# Shaping a nanobody against an HPt domain

The target is an HPt domain-containing protein from Candidatus Marinimicrobia: MTEDYLNDPEFIIIRREYLDDLRAKAPENLASAQAGNFEPVRTFGHNLKGNGTSFGFQRISELGADIEKAAIEGAQDILLDRLPKLIEFLGEVTL

The starting nanobody is: QVQLQESGGGLVQPGGSLRLSCAASGTFISELLIGWYRQAPGKERELVASIFSPDFIKYAESVEGRFTISRDNVKNTLYLQMNSLKPEDTAMYYCRDFPHMSWGQGTQVTVSS

Co-folded model of the target and the binder:
């Protein structure tokens, strides 16, 4: 297994779709965290943690781990810090 | 070495169904970023369906609602259930694993009246 696949033109298209999917979901998950509804946020964090590095985004996996843990613990203050950081990262990354 | 072997293609009438299989060896299918591609004569290869994680499944617009991608971790196999087949679905179908840059050999699907 190599990282050469991250620059494969066909996989770059998929990586863009992954980012667009997250750009749509992250604001929804911020709203859920603001409302105190942590279960969907826990699932979102879990998936970010598991997927980010595979698509070439270590930062997404790191934020996902923080988000999952905070949602499990009910740490709303951490969620309201980390989810905006994810949104900011998604706005900065380009492929 | 990751190896992928497609099967399940064949000749089918319009409106029929087929299920394609892609058996993986050399790794667990749950570790793969994997999907189905197809190439019709004279056309570019296109992504048909992918299952990169339980929460990131994608279908080409032309097959959405008719095809279902899934995997069976026990059998280490990726599936493509194809319903309501049309002549336009005629193509060589391939499974692909991106991290290992692996392709299967392909299985032919032919839909003709």

The site is mostly helical. It combines the target's hydrophobic Tyr5, Phe11, Ile14, Tyr18 and Phe55 with acidic Asp4, Asp8, Glu10, Glu17 and Asp21, plus Lys25, Asn47, Asn51 and Ser54.

Every structure and binding effect here is predicted by computation, not measured. Each step mutates the parent, the best nanobody so far. Numbering is sequential along each chain, not by an antibody scheme.

## Step 1: F56I, R96Y, F98I

Phe56 in CDR2 lies against target Glu17, Tyr18, Asp21 and Phe55. In CDR3, Arg96 forms salt bridges with target Asp8 and Glu10, and Phe98 covers target Phe11 and Ile14. Should these mutations go into affinity maturation?

Result: No; predicted binding falls sharply, and no reliable complex emerges. Losing the rings and the charge together may be too much.

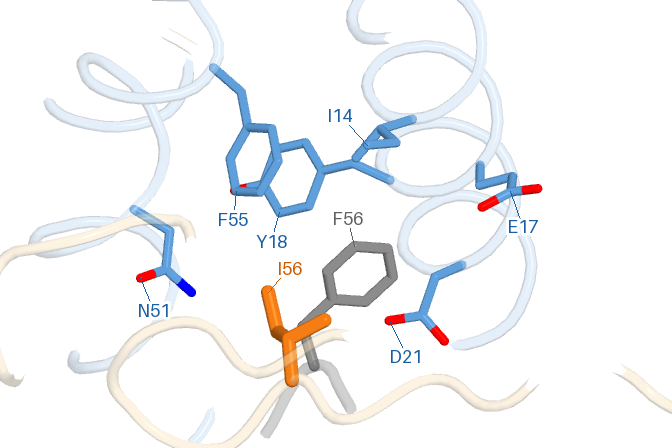
F56I laid onto the parent's pose near target Glu17, Tyr18, Asp21 and Phe55, with the old side chain gray, the new one orange and target residues blue. Only one of the repeated predictions is pictured each time, with dashes for its possible hydrogen bonds; a bond that most other predictions lack is treated as absent in the text.

## Step 2: F52L, R96L, F98I

Phe52 in CDR2 touches target Ile14 and Phe55, while Arg96 and Phe98 sit as before. Can we order this variant without losing binding?

Result: No, predicted binding drops steeply. The placement is uncertain, but leucine at 96 cannot pair with the target's acids, which may contribute.

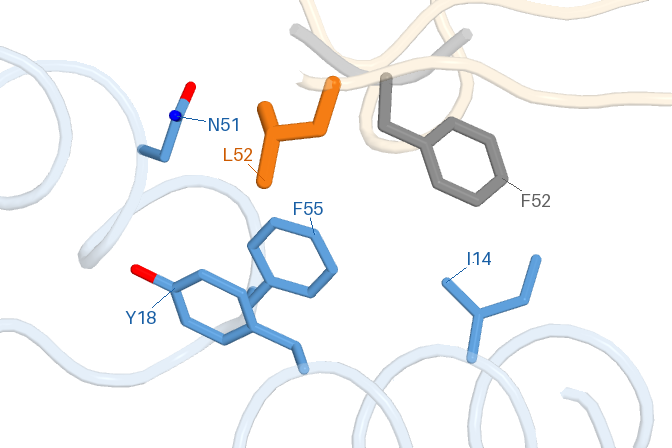
F52L near target Ile14, Tyr18 and Phe55.

## Step 3: L33T, M101N

Leu33 in CDR1 meets target Phe11 and Ser54; Met101 in CDR3 grazes target Tyr5. Are these mutations likely to reinforce the interaction?

Result: No, the model suggests they undermine it. No dependable pose appears; polar replacements may suit these hydrophobic neighbours poorly.

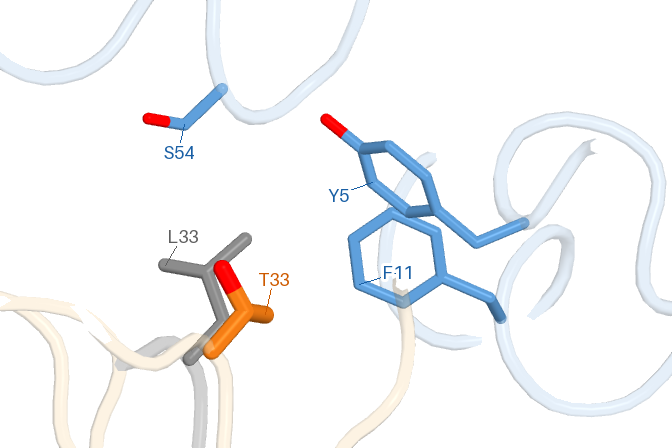
L33T near target Tyr5, Phe11 and Ser54.

## Step 4: D55P, F98I

Asp55 in CDR2 hydrogen-bonds to target Asn47 and Asn51, and has a backbone hydrogen bond with target Lys25. Phe98 covers target Phe11 and Ile14. Should this pair advance?

Result: No; predicted binding weakens, and the pose is unresolved. Losing either the polar side chain or the ring could be responsible.

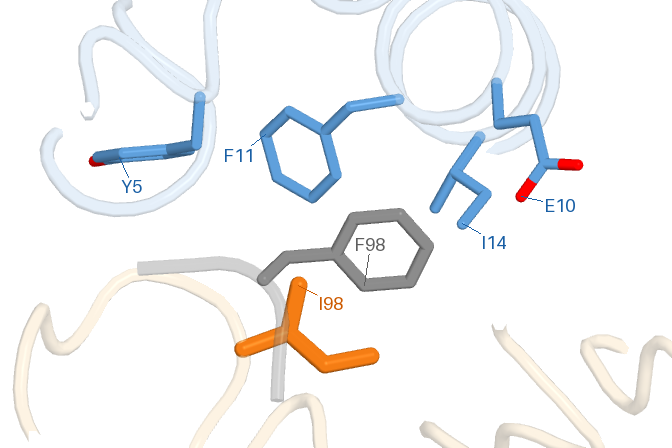
F98I near target Glu10, Phe11 and Ile14.

## Step 5: D55H

Now only Asp55 changes, beside target Lys25, Asn47 and Asn51. Is histidine a safe order?

Result: No, binding is expected to drop, and the model finds no trustworthy placement. A small acid probably fits this lysine and these amides better than a ring does.

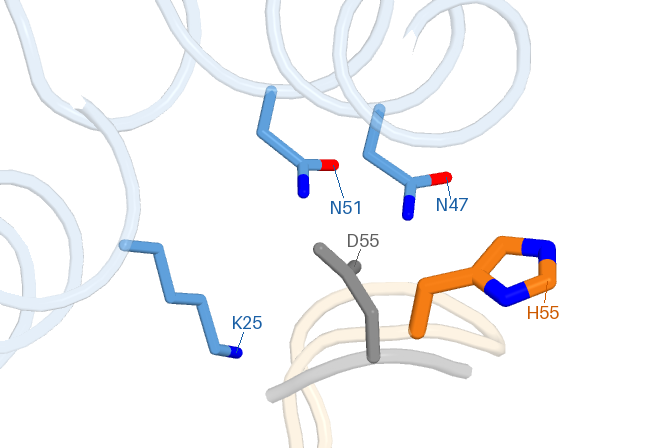
D55H near target Lys25, Asn47 and Asn51.

## Step 6: F28I, P99I

Phe28 in CDR1 has no lasting target contact; Pro99 in CDR3 touches target Met1 and Tyr5. Will the interaction be reinforced?

Result: Yes, in the prediction, and both mutations enter the parent. Ile28 still lacks a steady partner, Ile99 keeps target Tyr5, and the nanobody's Met101 gains target Asp4. Removing proline may let CDR3 settle, though neither mutation is tested alone.

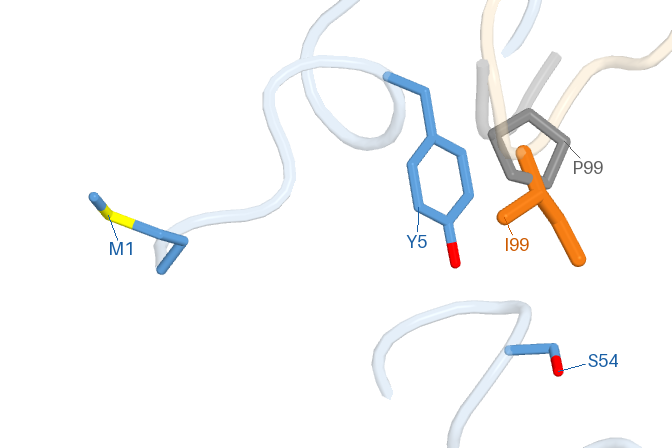
P99I near target Met1, Tyr5 and Ser54.

## Step 7: F52I, F98Y

Phe52 starts out against target Ile14 and Phe55, and Phe98 against target Phe11 and Ile14. Should these mutations go into maturation?

Result: Yes; they boost predicted binding and are kept. Ile52 meets target Glu17, Tyr18 and Phe55, while Tyr98 adds target Glu10 to its partners. The broader packing may outweigh lost hydrogen bonds from nanobody Tyr37 to target Glu10 and nanobody Asp55 to target Asn47.

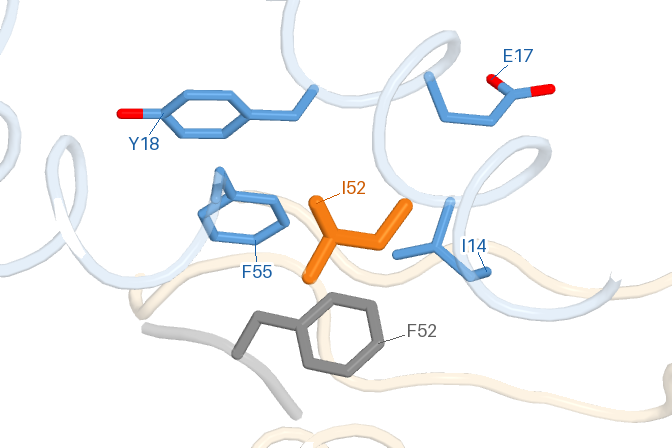
F52I near target Ile14, Glu17, Tyr18 and Phe55.

## Step 8: L33F, F56L

Leu33 now rests on target Phe11 and Phe55, and Phe56 on target Glu17 and Asp21. Can we order these without worry?

Result: No, modelled binding declines. Phe33 adds target Ser54, while Leu56 keeps only target Asp21. The ring at 33 may be too bulky, but the contacts do not settle the cause.

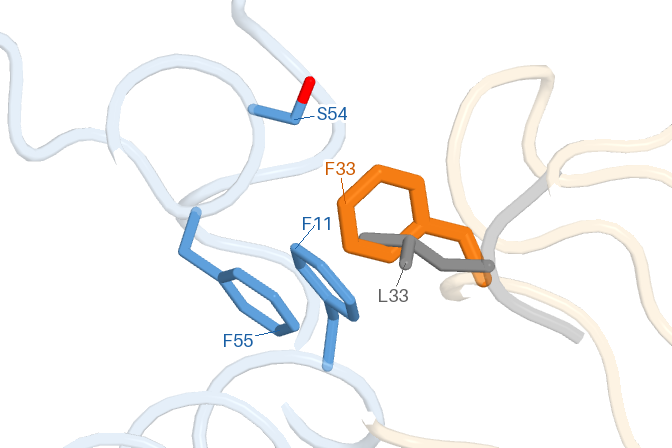
L33F near target Phe11, Ser54 and Phe55.

## Step 9: R96Y, Y98W

Arg96 pairs with target Asp8, and Tyr98 spans target Glu10, Phe11 and Ile14. Are these substitutions likely to strengthen the interaction?

Result: No, it is predicted to be much weaker. Tyr96 only brushes target Asp8, Trp98 loses target Glu10, and the pose shifts, taking Ile52 off target Glu17 and Tyr18. Lost charge and added bulk are both plausible causes.

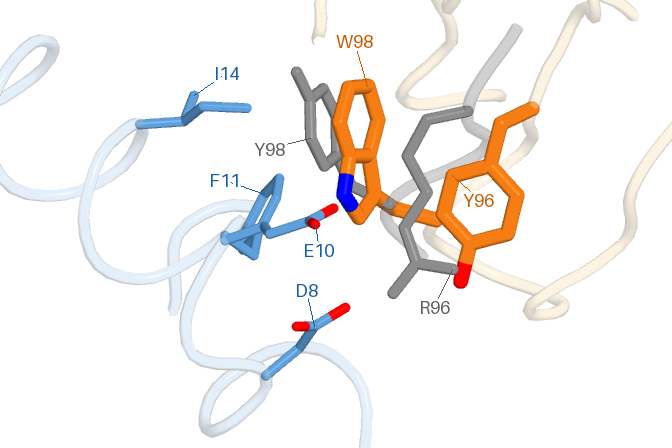
Y98W and R96Y near target Asp8, Glu10, Phe11 and Ile14.

## Step 10: R96K

Arg96, salt-bridged to target Asp8, changes alone. Should lysine advance?

Result: Yes; predicted binding improves, and Lys96 joins the parent. It bridges to both target Asp8 and Glu10, perhaps because its compact charged tip fits between them more easily.

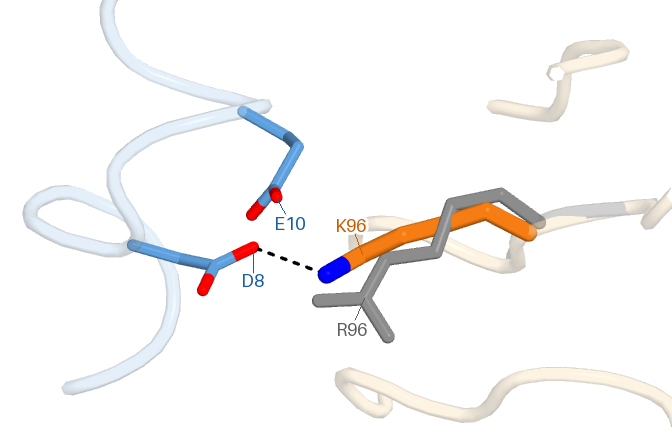
R96K near target Asp8 and Glu10.

## Step 11: L33W, D55R

Leu33 touches target Phe11 and Phe55. Asp55 bonds with target Lys25 and Asn47 but sits close to the like-charged target Asp21. Can we order this pair and keep binding?

Result: No, predicted binding plunges, leaving no credible pose. Tryptophan may crowd the target's rings, and arginine may repel its Lys25.

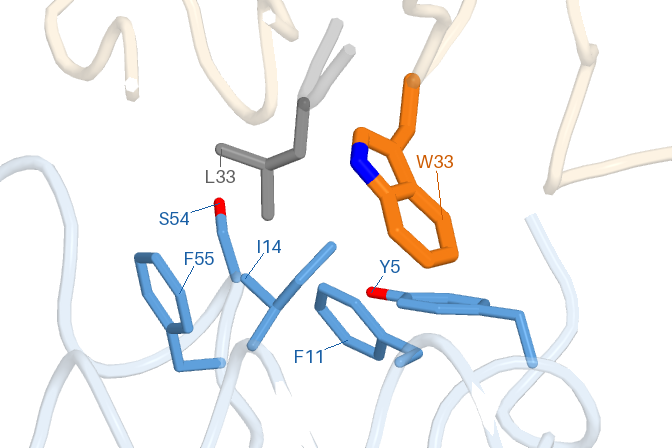
L33W near target Phe11, Ser54 and Phe55.

## Step 12: K58R, Y98K

Lys58 in CDR2 forms a salt bridge with target Glu17; Tyr98 spans target Glu10, Phe11 and Ile14. Will these mutations reinforce the interaction?

Result: No, the prediction is far weaker and the placement unclear. Arginine preserves the charge at 58, so the lost ring is the likelier cause.

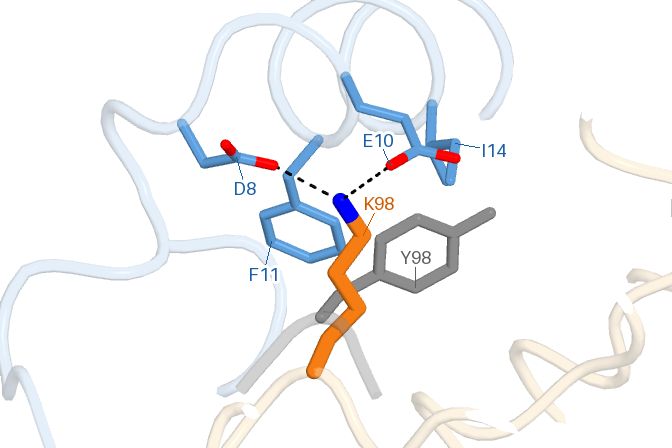
Y98K near target Asp8, Glu10, Phe11 and Ile14.

## Step 13: K58H, Y98L

Again, Lys58 pairs with target Glu17 and Tyr98 covers target Glu10, Phe11 and Ile14. Do these replacements belong in maturation?

Result: No; they badly undermine predicted binding, with no settled pose. Mostly neutral histidine probably forfeits the salt bridge, while leucine offers less surface than tyrosine.

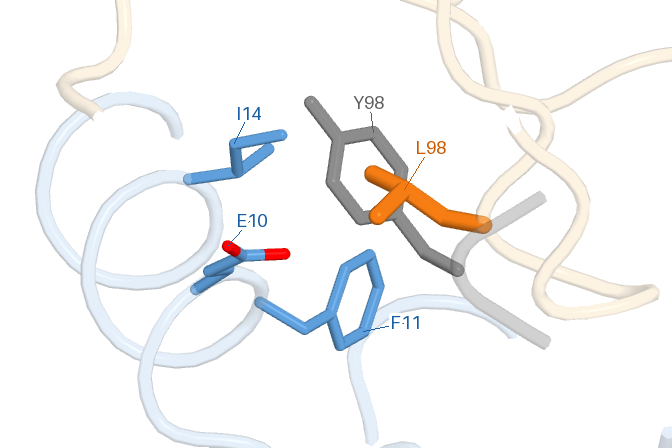
Y98L near target Glu10, Phe11 and Ile14.

## Step 14: L33I, S53T, F56L

Leu33 contacts target Phe11 and Phe55, Ser53 in CDR2 skims target Asn51, and Phe56 meets target Glu17 and Asp21. Can we order this trio safely?

Result: Yes, predicted binding improves, and all three carry forward. Ile33 keeps its partners, Leu56 retains only target Asp21, and Thr53 nestles against target Tyr18 and Phe55. Threonine's added methyl may help, though it is not tested alone. The gain comes despite nanobody Asp55 losing its backbone hydrogen bond with target Lys25.

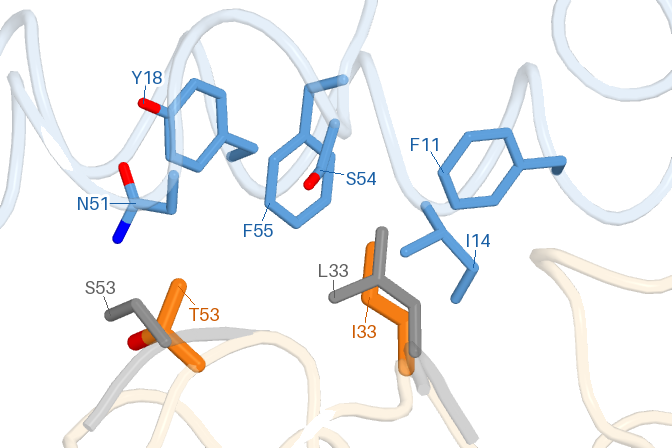
L33I and S53T near target Phe11, Tyr18, Asn51 and Phe55.

## Step 15: Y98L

Tyr98, lying across target Glu10, Phe11 and Ile14, now changes alone. Is leucine likely to reinforce the interaction?

Result: No, modelled binding falls steeply. Leu98 reaches only target Phe11, and nanobody Lys96 loses its salt bridge with target Asp8. The ring apparently both covers this patch and steadies its neighbour.

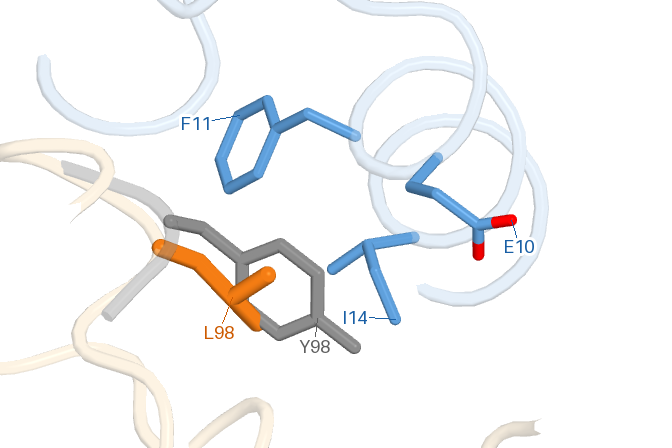
Y98L near target Glu10, Phe11 and Ile14.

## Step 16: S50A, Y98K

The nanobody's Ser50 lightly touches target Ile14, which Tyr98 covers along with target Glu10 and Phe11. Should this pair advance?

Result: No; predicted binding suffers greatly. Ala50 has no steady partner. Lys98 touches target Phe11 and Ile14 but forms no salt bridge, and Lys96 loses target Asp8. A flexible charged chain seems a poor substitute for the ring.

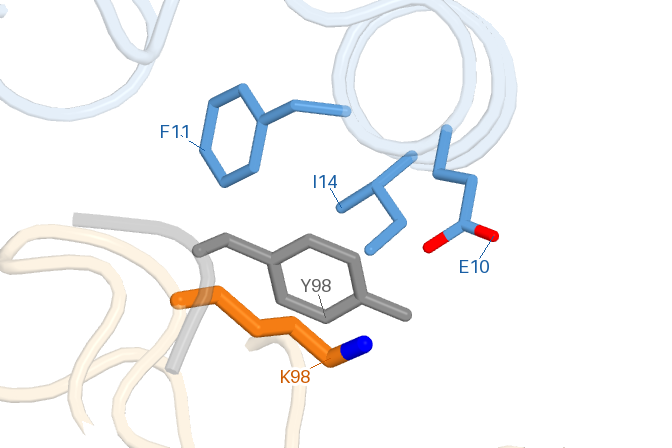
Y98K near target Glu10, Phe11 and Ile14.

## Step 17: Y98F, M101P

Tyr98 spans target Glu10, Phe11 and Ile14; Met101 lies against target Asp4 and Tyr5. Can we order these without losing binding?

Result: No, binding is expected to drop. Phe98 keeps the same partners, while Pro101 loses target Asp4. The missing hydroxyl or the shorter, stiffer proline could be responsible.

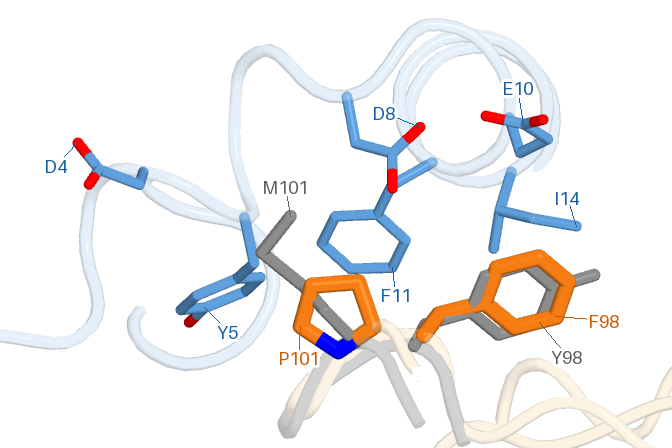
Y98F and M101P near target Asp4, Tyr5, Glu10, Phe11 and Ile14.

## Step 18: K96R, Y98D

Lys96 pairs with target Asp8, beside Tyr98 on target Glu10, Phe11 and Ile14. Will these mutations reinforce the interaction?

Result: No, they weaken it in the model. Arg96 keeps the salt bridge, but Asp98 touches only target Phe11. Aspartate probably covers too little, and arginine already trailed lysine in step 10.

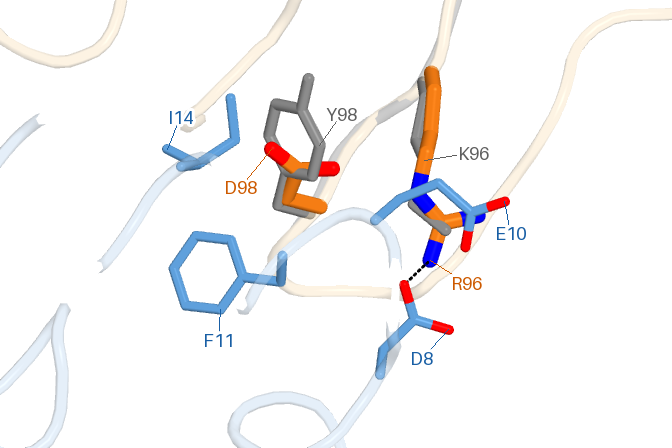
Y98D and K96R near target Asp8, Glu10, Phe11 and Ile14.

## What this target wants

The best design comes from step 14 and carries F28I, L33I, F52I, S53T, F56L, R96K, F98Y and P99I. It is predicted to bind far better than the start, with a confidently modelled interface.

Its sequence is: QVQLQESGGGLVQPGGSLRLSCAASGTIISELIIGWYRQAPGKERELVASIITPDLIKYAESVEGRFTISRDNVKNTLYLQMNSLKPEDTAMYYCKDYIHMSWGQGTQVTVSS

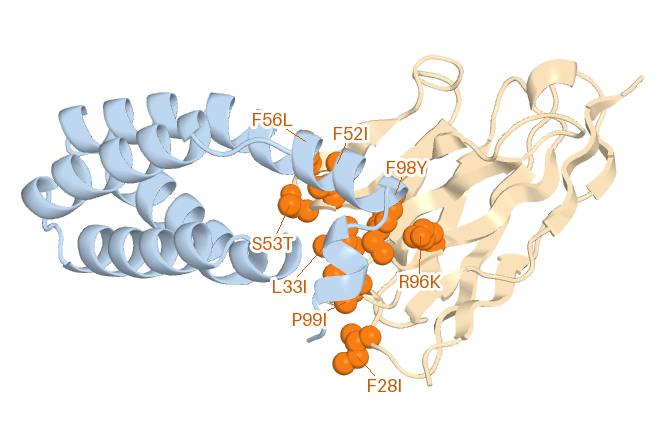
The final complex, with the target pale blue, the nanobody pale orange and side chains that differ from the start as orange spheres.

The predictions favor tyrosine at nanobody position 98, across target Glu10, Phe11 and Ile14. They favor positive charges facing the target's acids, with Lys96 at Asp8 and Lys58 at Glu17.

Around target Phe55, they favor modest branched side chains: Ile33, Ile52 and Thr53, the last two also reaching target Tyr18. Nanobody Ile99 and Met101 cover target Tyr5, Leu56 meets target Asp21, and framework Tyr37 and Trp103 rest against target Glu10.

The clearest changes to avoid, each predicted to weaken binding alone, are leucine at 98 and histidine in place of the nanobody's Asp55. Other non-aromatic residues at 98, uncharged residues at 96 and large rings at 33 also look unfavorable, though that evidence comes only from combined mutations.